The target is a bacterial DUF3768 domain-containing protein.

Target sequence: MDAIMNDVKVQRIALLNDAFRKSGFGVVLTCGVQSVHDLQVLLKAVREFNSFDENNDPYGERDFGRINWFGDKVFWKIDYYNRSMDAWEDPLSPNCQRVLTVMLADEY

Starting minibinder sequence: QKVNLAEVAKEFIKRQEFKSEAEYKRYIKLLGFIRETHPNGLFPLDEAVKKIAKIAKLFNGEPLTDEQKEIIKEVYEELAQ

Predicted starting complex, target first:
Amino acid sequence: MDAIMNDVKVQRIALLNDAFRKSGFGVVLTCGVQSVHDLQVLLKAVREFNSFDENNDPYGERDFGRINWFGDKVFWKIDYYNRSMDAWEDPLSPNCQRVLTVMLADEY
Amino acid sequence: QKVNLAEVAKEFIKRQEFKSEAEYKRYIKLLGFIRETHPNGLFPLDEAVKKIAKIAKLFNGEPLTDEQKEIIKEVYEELAQ
Repeated sequence: MDAIMNDVKVQRIALLNDAFRKSGFGVVLTCGVQSVHDLQVLLKAVREFNSFDENNDPYGERDFGRINWFGDKVFWKIDYYNRSMDAWEDPLSPNCQRVLTVMLADEY
Repeated sequence: QKVNLAEVAKEFIKRQEFKSEAEYKRYIKLLGFIRETHPNGLFPLDEAVKKIAKIAKLFNGEPLTDEQKEIIKEVYEELAQ
């Protein structure tokens, strides 16, 4: 019974994350990403990303991904913050502020 | 109860035995990534473990072992005191 309720909760989180990512709002670009080939096409590829499986999305939240983009390893992630932006917030909370970050692995 | 993600990652890295200098450097990059993208990131235990594990898999190409996840939990609990 608890496993079934957890699956429903995760499916709701994934739906919210998909909707947020596909909206194109709330996106943060790191410095390196702004110099990639065809940035606007890359951002479209992030919005349309659907290559999730148990290896790359083991918790099923659909909040993280990698795109190989003209030789660059591009990552994107969704983070859940409270309204003050200083701590994690439950992704099902109406107070959750989602941020999608797009970044290069090699920037770090 | 919430603890800073980057502090957890830093202490986790200190407690590991790395197979190579290359592996060590990948974890140092992972720490820099966390600091850049979660500068004020206070996380509950389970969320910290999940986030570090996802980021580590992206940088290393391999999932964290159960032993590594237990180290993260131990570090977290010590920092939360």

All structures and binding effects described here are computed predictions, not measurements.

## Round 1: G41->I

The predicted interface with G41->I is far worse than that of the working design, here the starting sequence. Binder G41 lies in a loop and makes no steady target contact. The variant cannot be placed reliably on the target, so contacts do not explain the loss. The change is dropped.

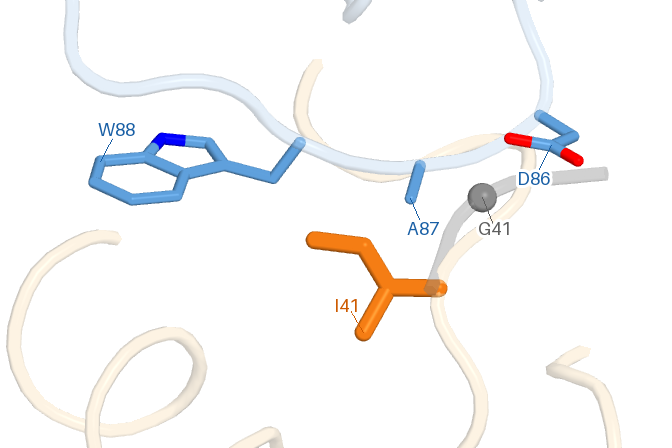
G41->I overlaid on the earlier pose, with the old residue gray, the new one orange and target D86, A87 and W88 blue. Here and below, any dashes link polar atoms that lie close in one sampled model; only those that persist from model to model count as bonds in the text.

## Round 2: I55->V

Swapped into the working design, I55->V does not appreciably alter predicted binding. In helix 3, the shorter valine loses the contact with target F64, as does neighboring binder K54, suggesting that this packing is dispensable. I55 stays.

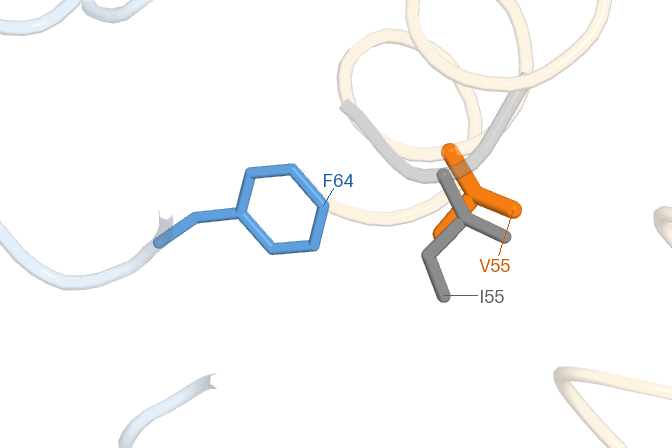
I55->V beside target F64.

## Round 3: E47->M

When E47->M is introduced, modelled binding is weakened. Binder E47, in helix 3, rests against target W88 and hydrogen-bonds to it, although it lies near the like-charged target E61. Methionine yields no dependable binding arrangement, possibly because it lacks the polar tip. E47 is retained.

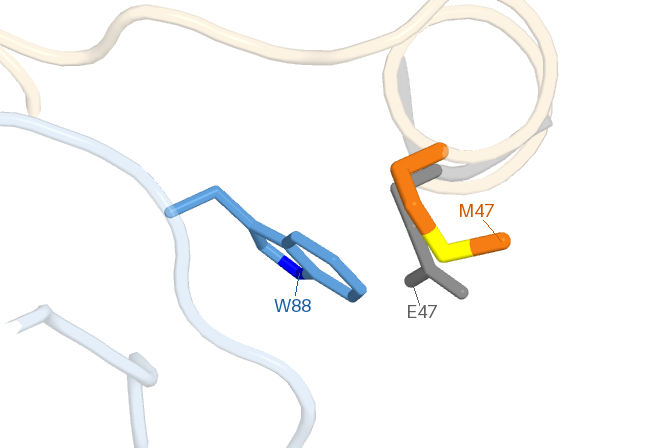
E47->M beside target W88.

## Round 4: L58->R

The expected consequence of L58->R is preserved binding. Leucine in helix 3 contacts target F64 and F75. Arginine keeps the first, plausibly through its long aliphatic stem, and adds a backbone hydrogen bond to target R66. Binder F59 gains contact with target Y108, while binder K54 leaves target F64. The change is not kept.

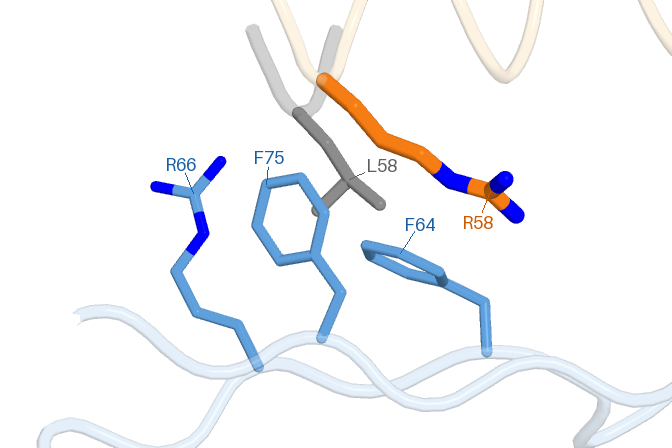
L58->R with target F64, R66 and F75.

## Round 5: F33->E

With F33->E, predicted binding deteriorates relative to the working design. The helix 2 phenylalanine lies against target K77, M103 and Y108, whereas the variant has no well-defined placement. A carboxylate is probably a poor substitute for a ring against the nonpolar parts of these side chains. F33 stays.

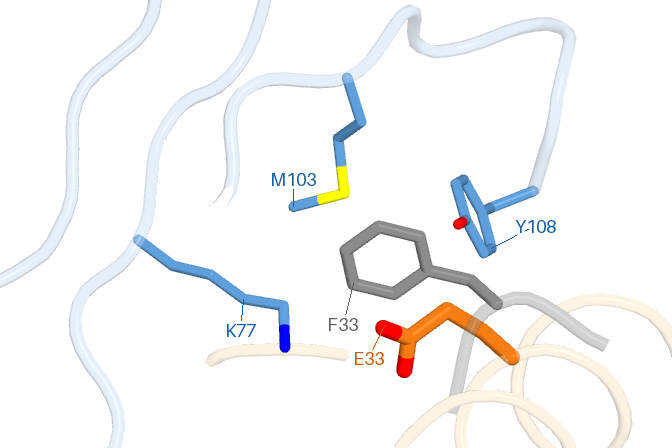
F33->E with target K77, M103 and Y108.

## Round 6: E47->Q

The modelled interface with E47->Q is about as good as that of the working design. Glutamine preserves the packing and hydrogen bond with target W88 and removes the like charge near target E61, while binder K54 loses target F64. Taken with the methionine result, this suggests that polarity matters more here than charge. E47 remains.

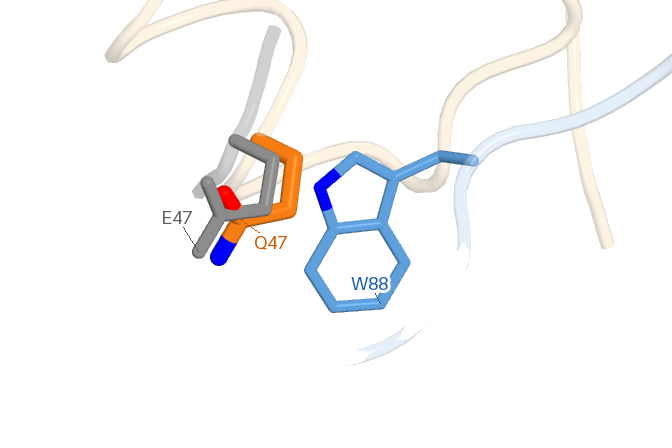
E47->Q beside target W88.

## Round 7: K29->F

Placed in the working design, K29->F is predicted to impair binding. The helix 2 lysine leans on target Y108. Although phenylalanine could in principle pair with that ring, no reliable complex emerges, so the site may prefer a flexible or charged side chain. The change is discarded.

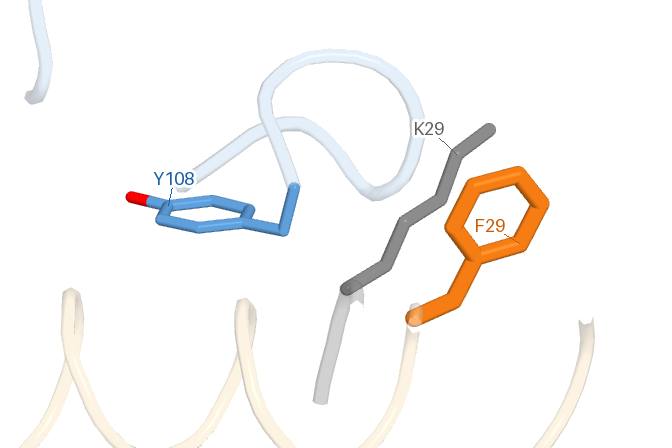
K29->F beside target Y108.

## Round 8: K54->H

When K54->H is introduced, computed binding is essentially unchanged. Lysine in helix 3 touches target Y59 and F64 and forms a salt bridge with target D63. Histidine keeps only the F64 contact, implying that the bridge is not essential. K54 stays.

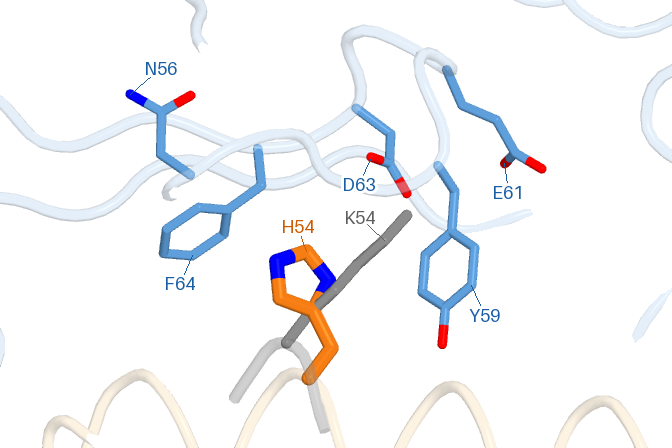
K54->H with target Y59, E61, D63 and F64.

## Round 9: E36->R

The predicted result of E36->R is binding of about the same strength. Glutamate in helix 2 rests on target Y108. With arginine the binder shifts, and the residue instead forms a salt bridge with target D63, contacts target F64 and makes a backbone hydrogen bond to target R66. Binder K54 loses its F64 contact. Gains and losses appear to cancel, and E36 is retained.

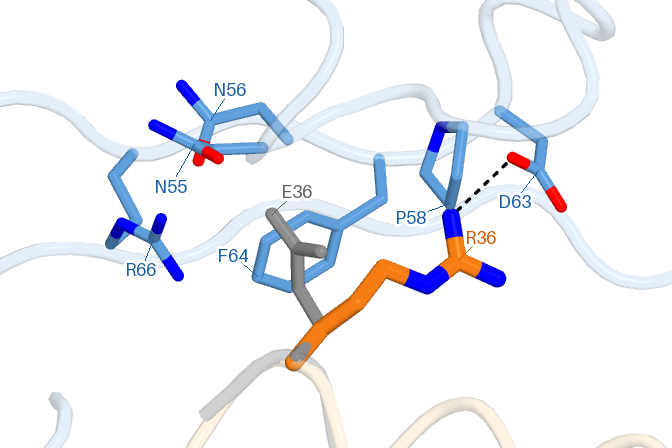
E36->R with target D63, F64 and R66, the old binder overlaid on the new pose.

## Round 10: F59->Y

With F59->Y, modelled binding remains at about the same level. The helix 3 phenylalanine touches target A105, whereas tyrosine hydrogen-bonds to that residue's backbone and lies against target F75. Binder F33 also reaches F75, and binder K29 trades target Y108 for a salt bridge with target D106. Either ring seems acceptable, and F59 stays.

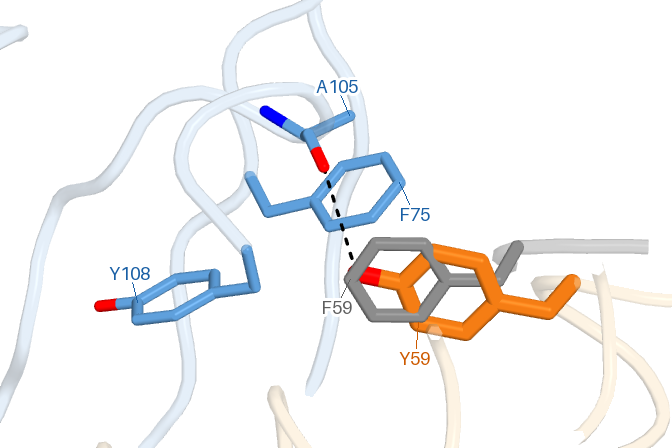
F59->Y with target F75, A105 and Y108.

## Round 11: K51->E

The predicted interface with K51->E is better than that of the working design. Lysine in helix 3 forms a salt bridge with target D79, while glutamate pairs with target K77. Binder I55 now packs against K77, and binder T37 no longer does. The new pairing and packing apparently outweigh having a like charge near D79. The change is carried forward.

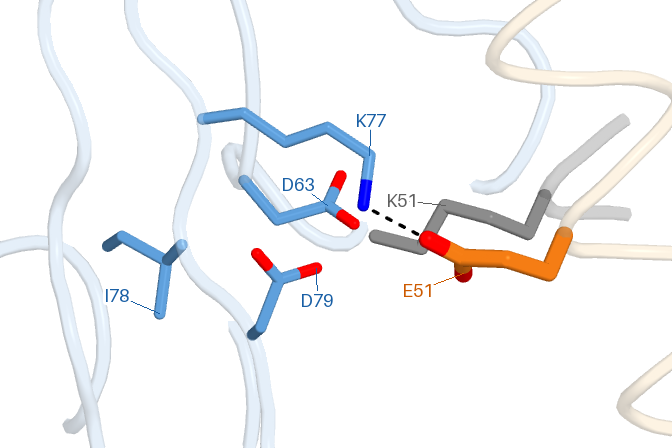
K51->E with target D63, K77 and D79.

## Round 12: G41->I

Swapped into the working design, which now carries E51, G41->I greatly boosts predicted binding. Glycine only grazes target D86, whereas isoleucine settles against target Y81, D86 and A87, probably burying more surface. Binder H38 loses a hydrogen bond to Y81. The same change fares far worse in round 1, where only position 51 differs, so its benefit depends on that background. The contacts do not show why. I41 is carried forward.

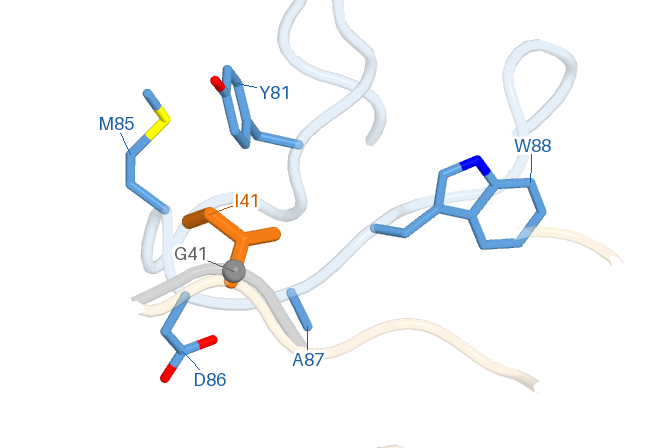
G41->I with target Y81, D86, A87 and W88.

## Round 13: G32->I

When G32->I is introduced, expected binding is severely weakened. This helix 2 glycine just brushes target Y108, and the variant cannot be positioned with confidence. There may be no room for a branched side chain on this part of the helix. G32 stays.

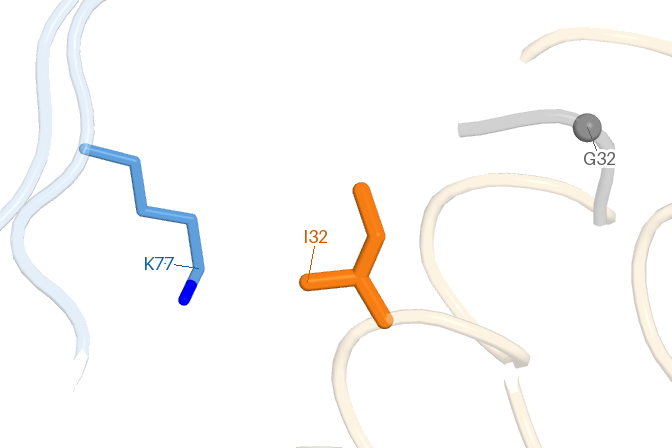
G32->I overlaid on the earlier pose, with target K77.

## Round 14: I41->D

The computed consequence of I41->D is much weaker binding. Aspartate touches and hydrogen-bonds to target Y81 but gives up target D86 and A87. Binder H38 gains a hydrogen bond to target K77, while binder K29 loses its salt bridge to target D106 and binder K57 its contact with target F64. Reduced nonpolar packing and a negative charge near D86 are plausible causes. I41 is retained.

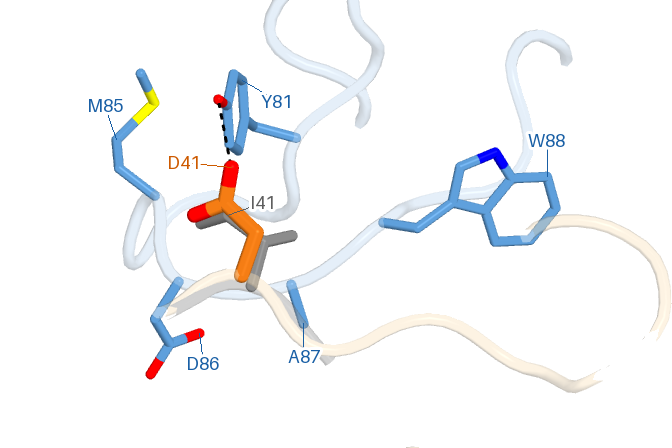
I41->D with target Y81, D86, A87 and W88.

## Round 15: E36->Y

With E36->Y, predicted binding improves on the working design. Glutamate at this stage both touches and hydrogen-bonds to target Y108. Tyrosine loses the bond but spans target T30 and Y108, while binder F33 relinquishes Y108. The broad ring probably covers this patch better than glutamate, or than arginine, which engages another patch in round 9. Y36 is carried forward.

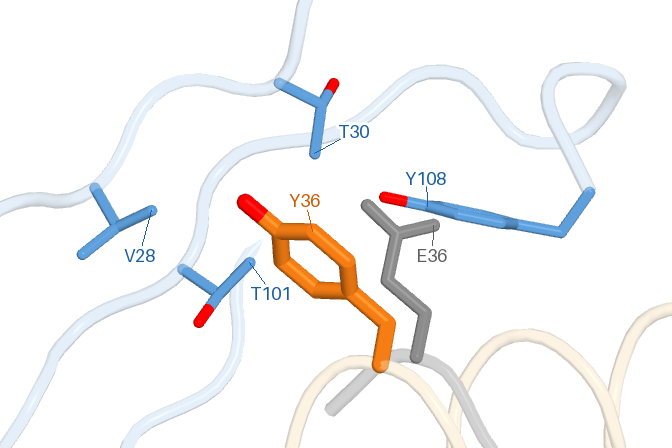
E36->Y with target V28, T30, T101 and Y108.

## Round 16: P44->T

The modelled interface with P44->T is worse than that of the working design. The loop proline sits against target W88, whereas threonine makes no lasting target contact. The loss likely reflects the missing ring packing, and perhaps a looser loop. P44 stays.

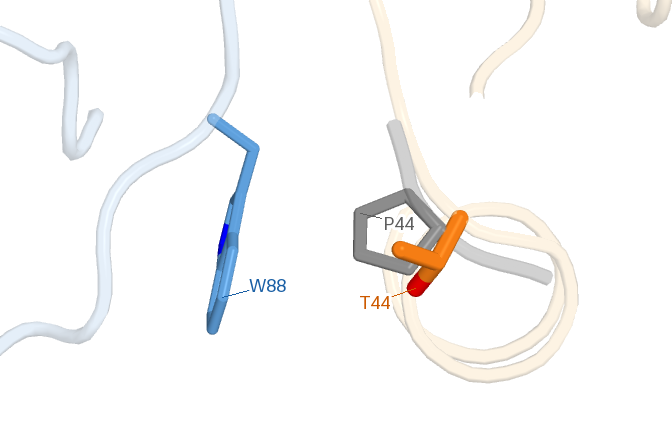
P44->T beside target W88.

## Final design and target preferences

The best design overall carries K51->E + G41->I + E36->Y. It is predicted to bind far better than the start, and its interface is modelled with confidence.

Final sequence: QKVNLAEVAKEFIKRQEFKSEAEYKRYIKLLGFIRYTHPNILFPLDEAVKEIAKIAKLFNGEPLTDEQKEIIKEVYEELAQ

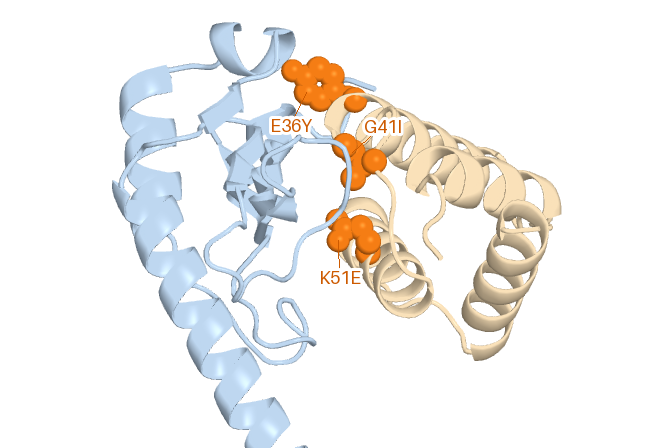
The final complex, with the target pale blue, the binder pale orange and the side chains that differ from the start as orange spheres.

The predictions favor aromatic residues on binder helix 2, with F33 against target K77 and M103 and Y36 across target T30 and Y108, alongside a flexible lysine at binder position 29. In the binder loop, they favor P44 against target W88 and a nonpolar I41 against target Y81, D86 and A87, the latter only in the presence of binder E51. Hydrogen bonds from binder H38 to target D79, and between the backbones of binder L42 and target D86 and W88, support this region but are not tested directly.

On helix 3, the preference is for an acidic residue at position 51 facing target K77 and a polar one at 47 beside target W88. Binder positions 54, 55, 58 and 59 cover the area around target F64, F75 and K77, and each tolerates the one alternative tried. The predictions disfavor acidic residues at binder positions 33 and 41, branched bulk at 32, phenylalanine at 29, threonine at 44 and methionine at 47.